# Mutating a minibinder against a DUF4240 domain-containing protein

The target was the DUF4240 domain-containing protein of *Flammeovirga* sp. SJP92.

Target sequence: MIDWDQEDDDDQLLPLVEELSRNPESEIMEFDNILAEKLYELDGKEYAKNIDPEFAYGNPEGYFSMDLFLYTRCCVVANGKGFYENVLQNPTKMPKGYDYEPLLEVGFSSFHLKTKKSFDEYLDNRQMSVSWETYSNKSKW

Starting binder sequence: MSRRERAEERLAALARLVEFFADSFGSPESRENFVRLALAAFEAEAPESGPPFSLDEFFRLLRR

All structures and binding outcomes described here were computed predictions, not laboratory measurements.

## Step 1: Leu17→Met

The starting binder served as the first template, the design to which mutations were applied and compared. Its Leu17, in helix 1, lightly touched target Leu13, Leu16, Val77, Ala78 and Leu103. The methionine variant was predicted to bind more weakly and was discarded. It could not be placed reliably on the target, but branched leucine may suit this hydrophobic patch better than a longer, flexible chain.

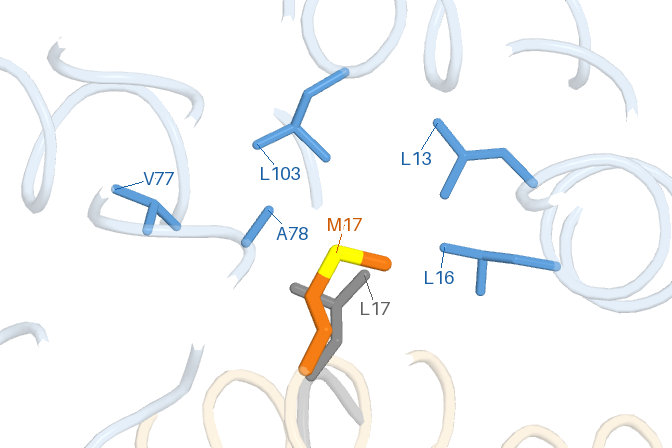
Leu17→Met (old side chain gray, new orange) with target Leu13, Leu16, Val77, Ala78 and Leu103 (blue). Here and below, any dashes link polar atoms that lie close in one sampled model; the text follows the consensus of the predictions, so the two can differ.

## Step 2: Arg16→Ile

Binder Arg16, in helix 1, grazed target Ile2, Asn79 and Gly80. Predicted affinity was much lower with isoleucine, and the template was retained. No dependable binding geometry emerged, and arginine's faint contacts did not explain so large a loss.

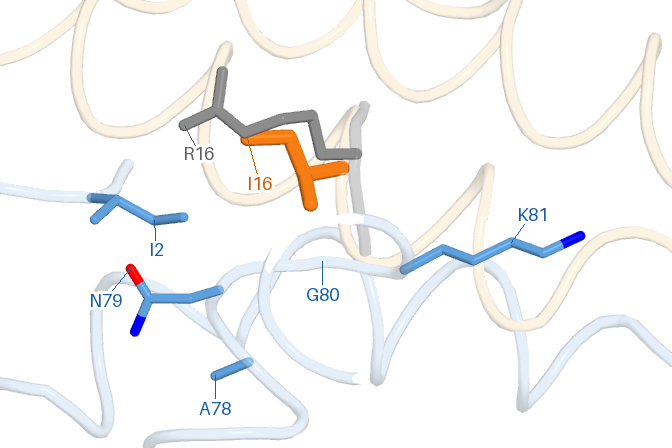
Arg16→Ile beside target Ile2, Asn79 and Gly80.

## Step 3: Ala40→Ile

Ala40, in binder helix 2, had no consistent target contact. Isoleucine was predicted to be neutral and was not kept. It reached target Glu19, while binder Glu45 met target Pro15. A hydrocarbon side chain probably gained little from a charged neighbor.

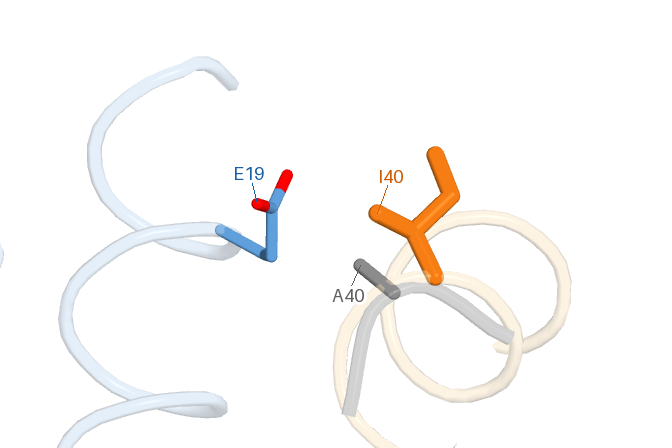
Ala40→Ile beside target Glu19.

## Step 4: Asp23→Trp/Phe25→Arg/Ala40→Asn

Binder Asp23, in helix 1, brushed target Lys81, and Ala40 had no steady partner. Phe25, in the binder's loop, lay against target Glu30, Phe31 and Ile34. The combined mutations left predicted affinity about the same and were not adopted.

Trp23 and Asn40 only skimmed target Lys81 and Glu19, respectively. Arg25 still touched target Ile34 and formed a salt bridge with Glu27, which may have offset the lost aromatic packing.

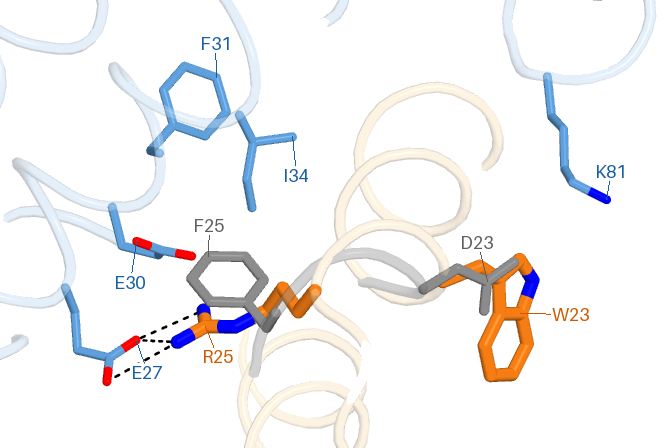
Phe25→Arg and Asp23→Trp with target Glu27, Glu30, Phe31, Ile34 and Lys81.

## Step 5: Phe20→Trp/Phe21→Ile/Phe25→Tyr

In binder helix 1, Phe20 rested on target Lys38, Val77, Gly80, Lys81 and Tyr84, and Phe21 on target Phe31, Ile34, Leu35, Lys38 and Val77. Both were mutated along with the loop's Phe25. The combination was predicted to be deleterious and was dropped. It gave no trustworthy complex, perhaps because the reshaped side chains no longer matched this largely hydrophobic surface.

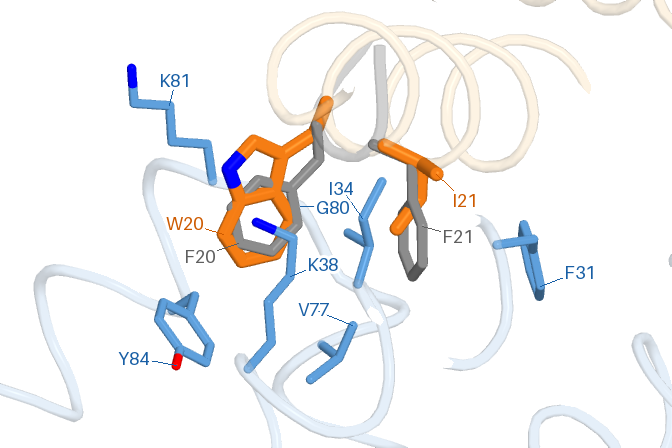
Phe20→Trp and Phe21→Ile with target Phe31, Ile34, Lys38, Val77 and Tyr84.

## Step 6: Phe20→Leu/Phe21→Glu/Glu45→Ala

The binder's Phe20 and Phe21, which shared target Lys38 and Val77, were replaced together with Glu45, a helix 2 residue without steady contacts. This variant was predicted to bind far more weakly, so the template stood. Its position on the target was uncertain. Burying a carboxylate at position 21 would probably be costly, although that mutation was not tested alone.

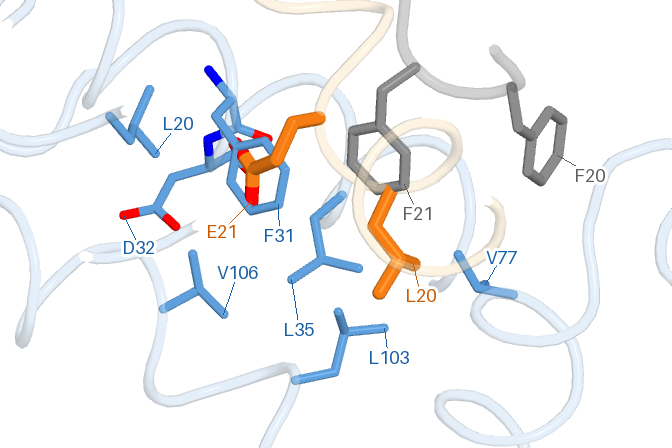
Phe21→Glu and Phe20→Leu, superimposed on the template's pose, with target Phe31, Leu35, Val77 and Leu103.

## Step 7: Phe20→Trp

Binder Phe20, lying against target Gly80, Tyr84 and their neighbors, was mutated alone. Predicted affinity was lower, and phenylalanine stayed. No reliable placement was found, possibly because the larger indole fitted poorly. This mutation could therefore have contributed to the loss in step 5.

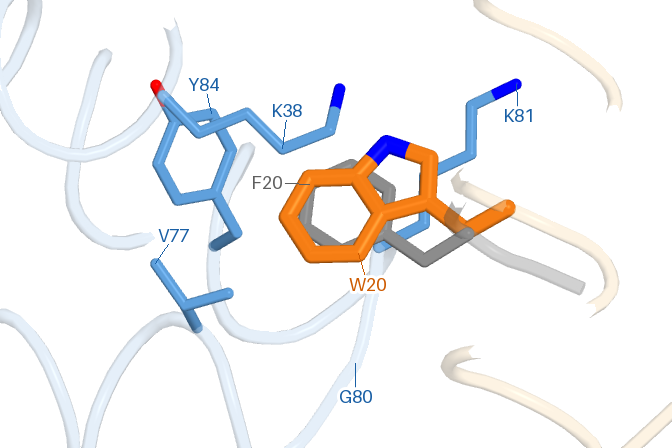
Phe20→Trp with target Lys38, Val77, Gly80, Lys81 and Tyr84.

## Step 8: Leu37→Ala

Leu37, in binder helix 2, leaned on target Glu19. The alanine variant was predicted to bind much more tightly and became the template.

Ala37 preserved the Glu19 contact. Elsewhere, binder Leu14 met target Leu16, binder Ser30 met target Glu27, and binder Asn33 made a backbone hydrogen bond with target Asn23, while binder Phe34 left target Leu16. The smaller side chain probably let the helices settle more favorably against the target.

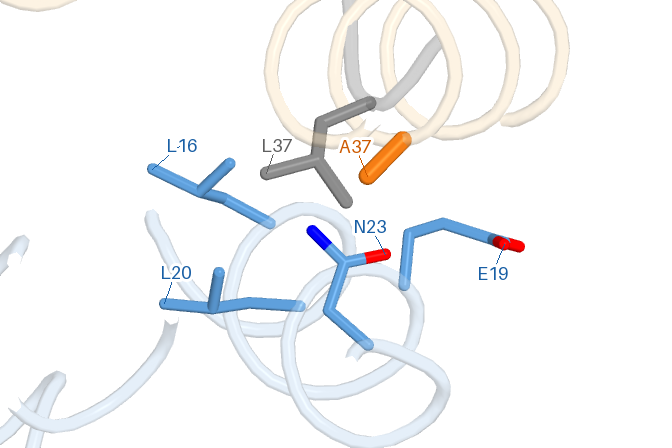
Leu37→Ala with target Leu16, Glu19, Leu20 and Asn23.

## Step 9: Arg10→Asn

Binder Arg10, in helix 1, packed against target Gln12. Asparagine made little difference to predicted affinity and was not retained. It kept the packing and added a hydrogen bond to Gln12, which may merely have replaced one with water.

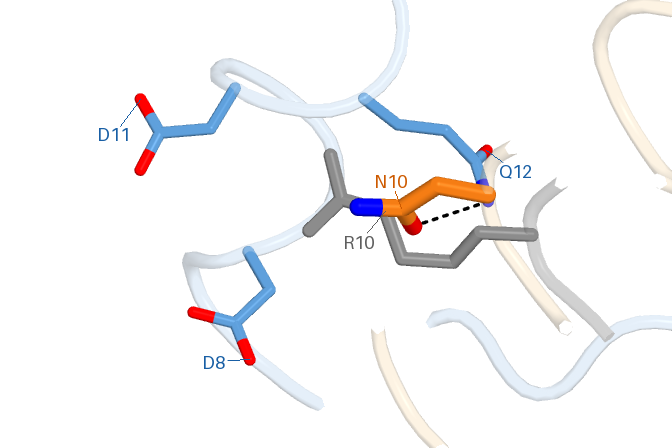
Arg10→Asn near target Asp8, Asp11 and Gln12.

## Step 10: Ser24→Tyr

At the end of helix 1, binder Ser24 touched target Ile34 and hydrogen-bonded to Lys38. The mutation was predicted to be neutral, so serine remained. Tyr24 packed against those same residues without the hydrogen bond, and binder Phe21 lost contact with Lys38. Gains and losses apparently canceled.

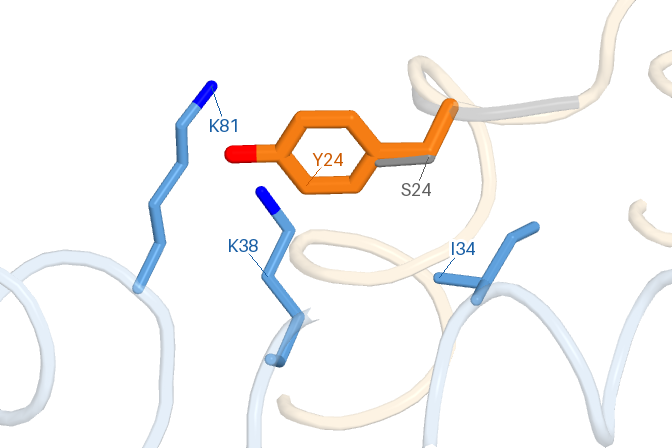
Ser24→Tyr with target Ile34, Lys38 and Lys81.

## Step 11: Leu14→Phe

Leu14, in binder helix 1, had contacted target Leu16 since step 8. Phenylalanine was predicted to be beneficial and entered the template. It stayed on Leu16, while binder Glu9 and Leu17 gained packing against target Ile2 and Ala78, respectively. The broader ring may have seated the helix better on this hydrophobic surface.

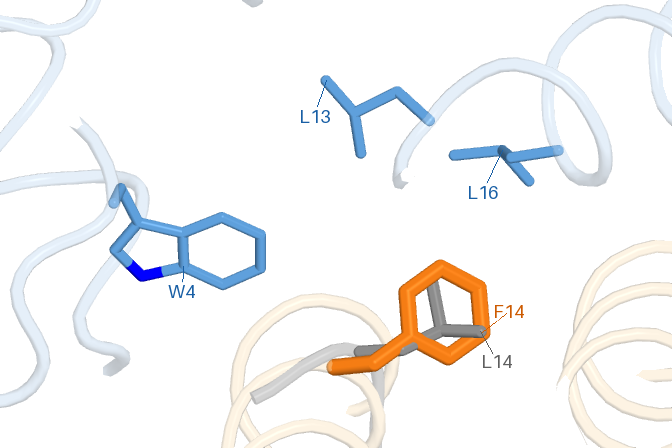
Leu14→Phe with target Trp4, Leu13 and Leu16.

## Step 12: Phe21→Met/Ser24→Asn/Ser30→Glu

Binder Phe21 and Ser24 shared target Ile34 and Lys38. Ser30, in binder helix 2, touched target Glu27 and hydrogen-bonded to Glu30. Replacing all three gave much lower predicted affinity, and the variant was rejected.

Met21 lost target Val77, Asn24 preserved serine's contacts, and the binder's new Glu30 lay near target Glu27. The binder's loop also released target Glu30. Charge repulsion and poorer packing plausibly outweighed gains such as a salt bridge from binder Asp23 to target Lys81.

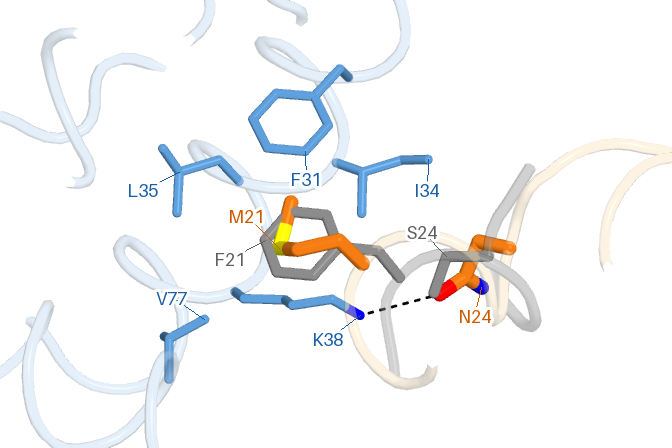
Phe21→Met and Ser24→Asn with target Phe31, Ile34, Leu35, Lys38 and Val77.

## Step 13: Glu9→Asp/Leu17→Tyr/Glu45→Asp

Binder Glu9 and Leu17 (helix 1) and Glu45 (helix 2) touched target Ile2, Ala78 and Pro15, respectively. The set was predicted to be strongly deleterious and was discarded.

Neither aspartate held a steady contact, and Tyr17 lay across target Ala78, Asn79 and Gly80. The binder shifted, separating its Ala13 from target Ile2 and Trp4, and its Phe14 from target Leu16. Tyrosine's bulk may have displaced the helix, though the shortened acids could also have contributed.

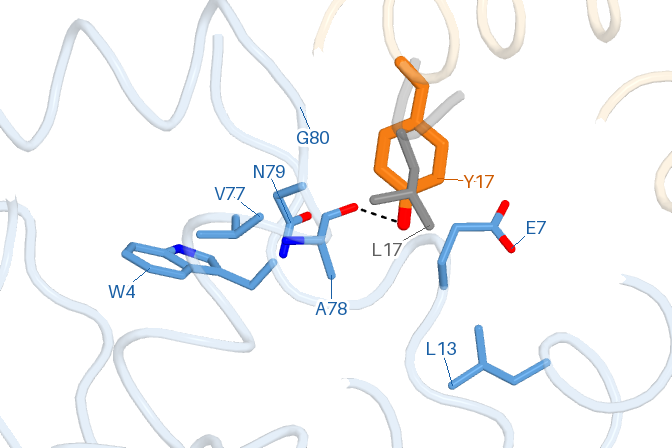
Leu17→Tyr with target Trp4, Leu13, Ala78, Asn79 and Gly80.

## Step 14: Phe20→Trp

In this template, binder Phe20 had its earlier packing plus a backbone hydrogen bond with target Lys38. The tryptophan variant was again predicted to bind more weakly and was set aside. Trp20 touched the same residues but lacked the hydrogen bond, suggesting that the larger ring disturbed the fit without reaching anything new.

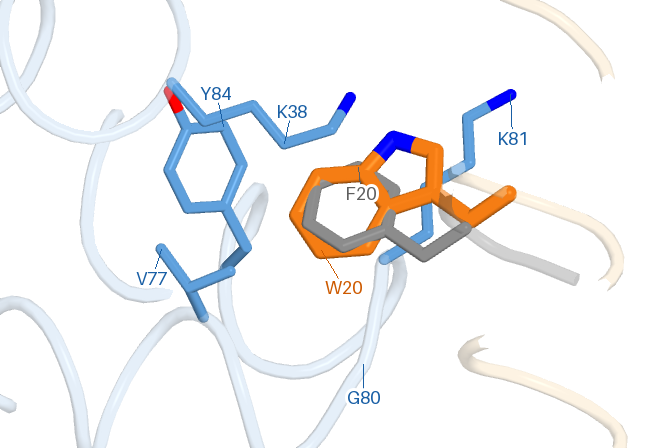
Phe20→Trp among target Lys38, Val77, Gly80, Lys81 and Tyr84.

## Step 15: Arg16→Lys/Phe20→Tyr/Phe21→Trp

Binder Arg16 lay loosely by target Ile2, Asn79 and Gly80, while Phe20 and Phe21 covered the surface around target Lys38 and Val77. With all three mutated, predicted affinity was far lower, leaving the template unchanged. The complex could not be modeled with confidence. The enlarged rings may have crowded the site, but their effects were not separable from lysine's.

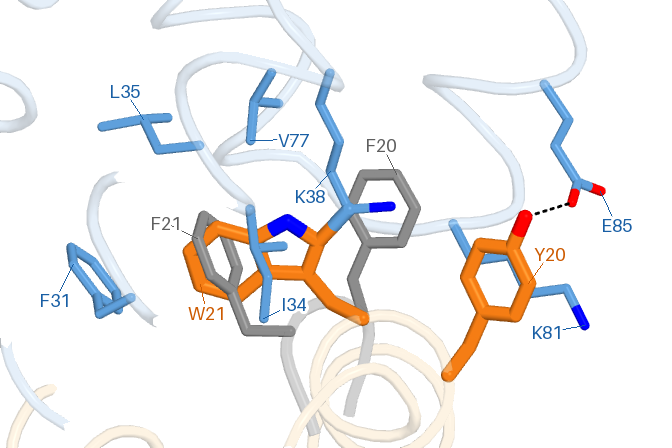
Phe20→Tyr and Phe21→Trp with target Phe31, Ile34, Leu35, Lys38, Val77 and Lys81.

## Step 16: Phe21→Tyr

Binder Phe21 sat among target Phe31, Ile34, Leu35, Lys38 and Val77. Adding a hydroxyl to its ring was predicted to be highly deleterious, and phenylalanine was kept. Tyr21 lost Lys38 and Val77, binder Phe20 lost its hydrogen bond, and binder Glu9 left target Ile2. The hydrophobic site probably could not accommodate the extra polar group.

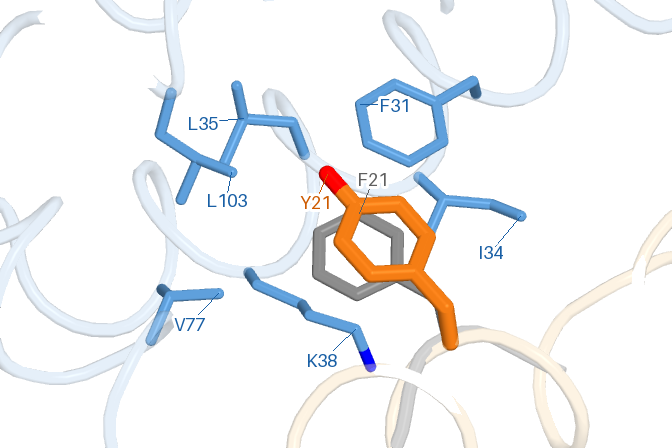
Phe21→Tyr with target Phe31, Ile34, Leu35, Lys38, Val77 and Leu103.

## Step 17: Val18→Met/Phe25→Tyr/Glu45→Leu

Val18, in binder helix 1, had no steady partner. Binder Phe25 touched target Glu30, Phe31 and Ile34, and binder Glu45 touched target Pro15. Predicted affinity was higher for the triple mutant, which became the template.

Met18 reached target Leu16, and Leu45 covered target Gln12 and Pro15. Tyr25 hydrogen-bonded to the backbone of target Glu27 and Phe31 while packing against Glu27, Glu30 and Ile34. Binder Phe34 also gained target Leu16 and Leu20, and binder Ala44 gained target Pro15. Wider hydrophobic coverage and the new hydrogen bonds probably helped, but no single mutation could be credited.

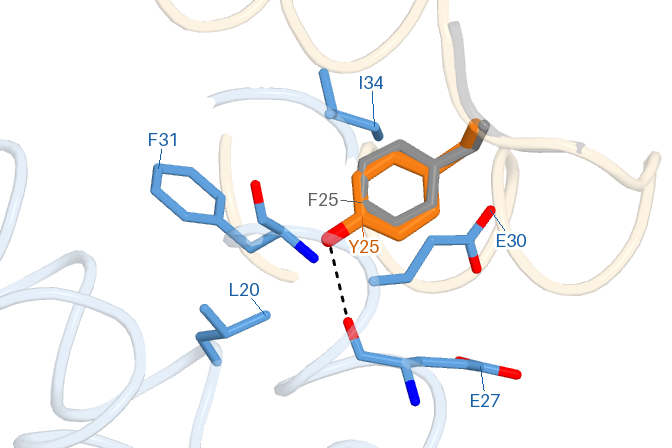
Phe25→Tyr with target Leu20, Glu27, Glu30, Phe31 and Ile34.

## The final design and what the predictions favored

The best design carried Leu14→Phe/Val18→Met/Phe25→Tyr/Leu37→Ala/Glu45→Leu and was predicted to bind much more tightly than the starting binder.

Final sequence: MSRRERAEERLAAFARLMEFFADSYGSPESRENFVRAALAAFEALAPESGPPFSLDEFFRLLRR

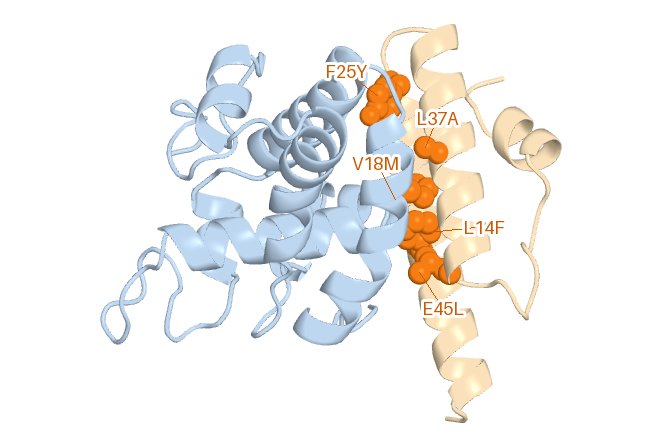
The final complex, with the target pale blue, the binder pale orange and the mutated side chains as orange spheres.

The predictions favored phenylalanines at binder positions 20 and 21, covering the target surface around Phe31, Leu35, Lys38, Val77 and Tyr84, with leucine at 17 beside target Ala78. They also favored a small residue at 37, opposite target Glu19, and an aromatic ring at 14, on target Leu16. Hydrophobic Met18 and Leu45 and hydrogen-bonding Tyr25 were favored as a group. Binder positions 10, 24 and 40 tolerated the single mutations tried, but their new contacts brought no predicted gain.

The predictions argued against tryptophan at binder position 20, tyrosine at 21, methionine at 17 and isoleucine at 16. On the less direct evidence of combined mutations, they also discouraged the other replacements tried at 17, 20 and 21, and an acidic side chain facing target Glu27.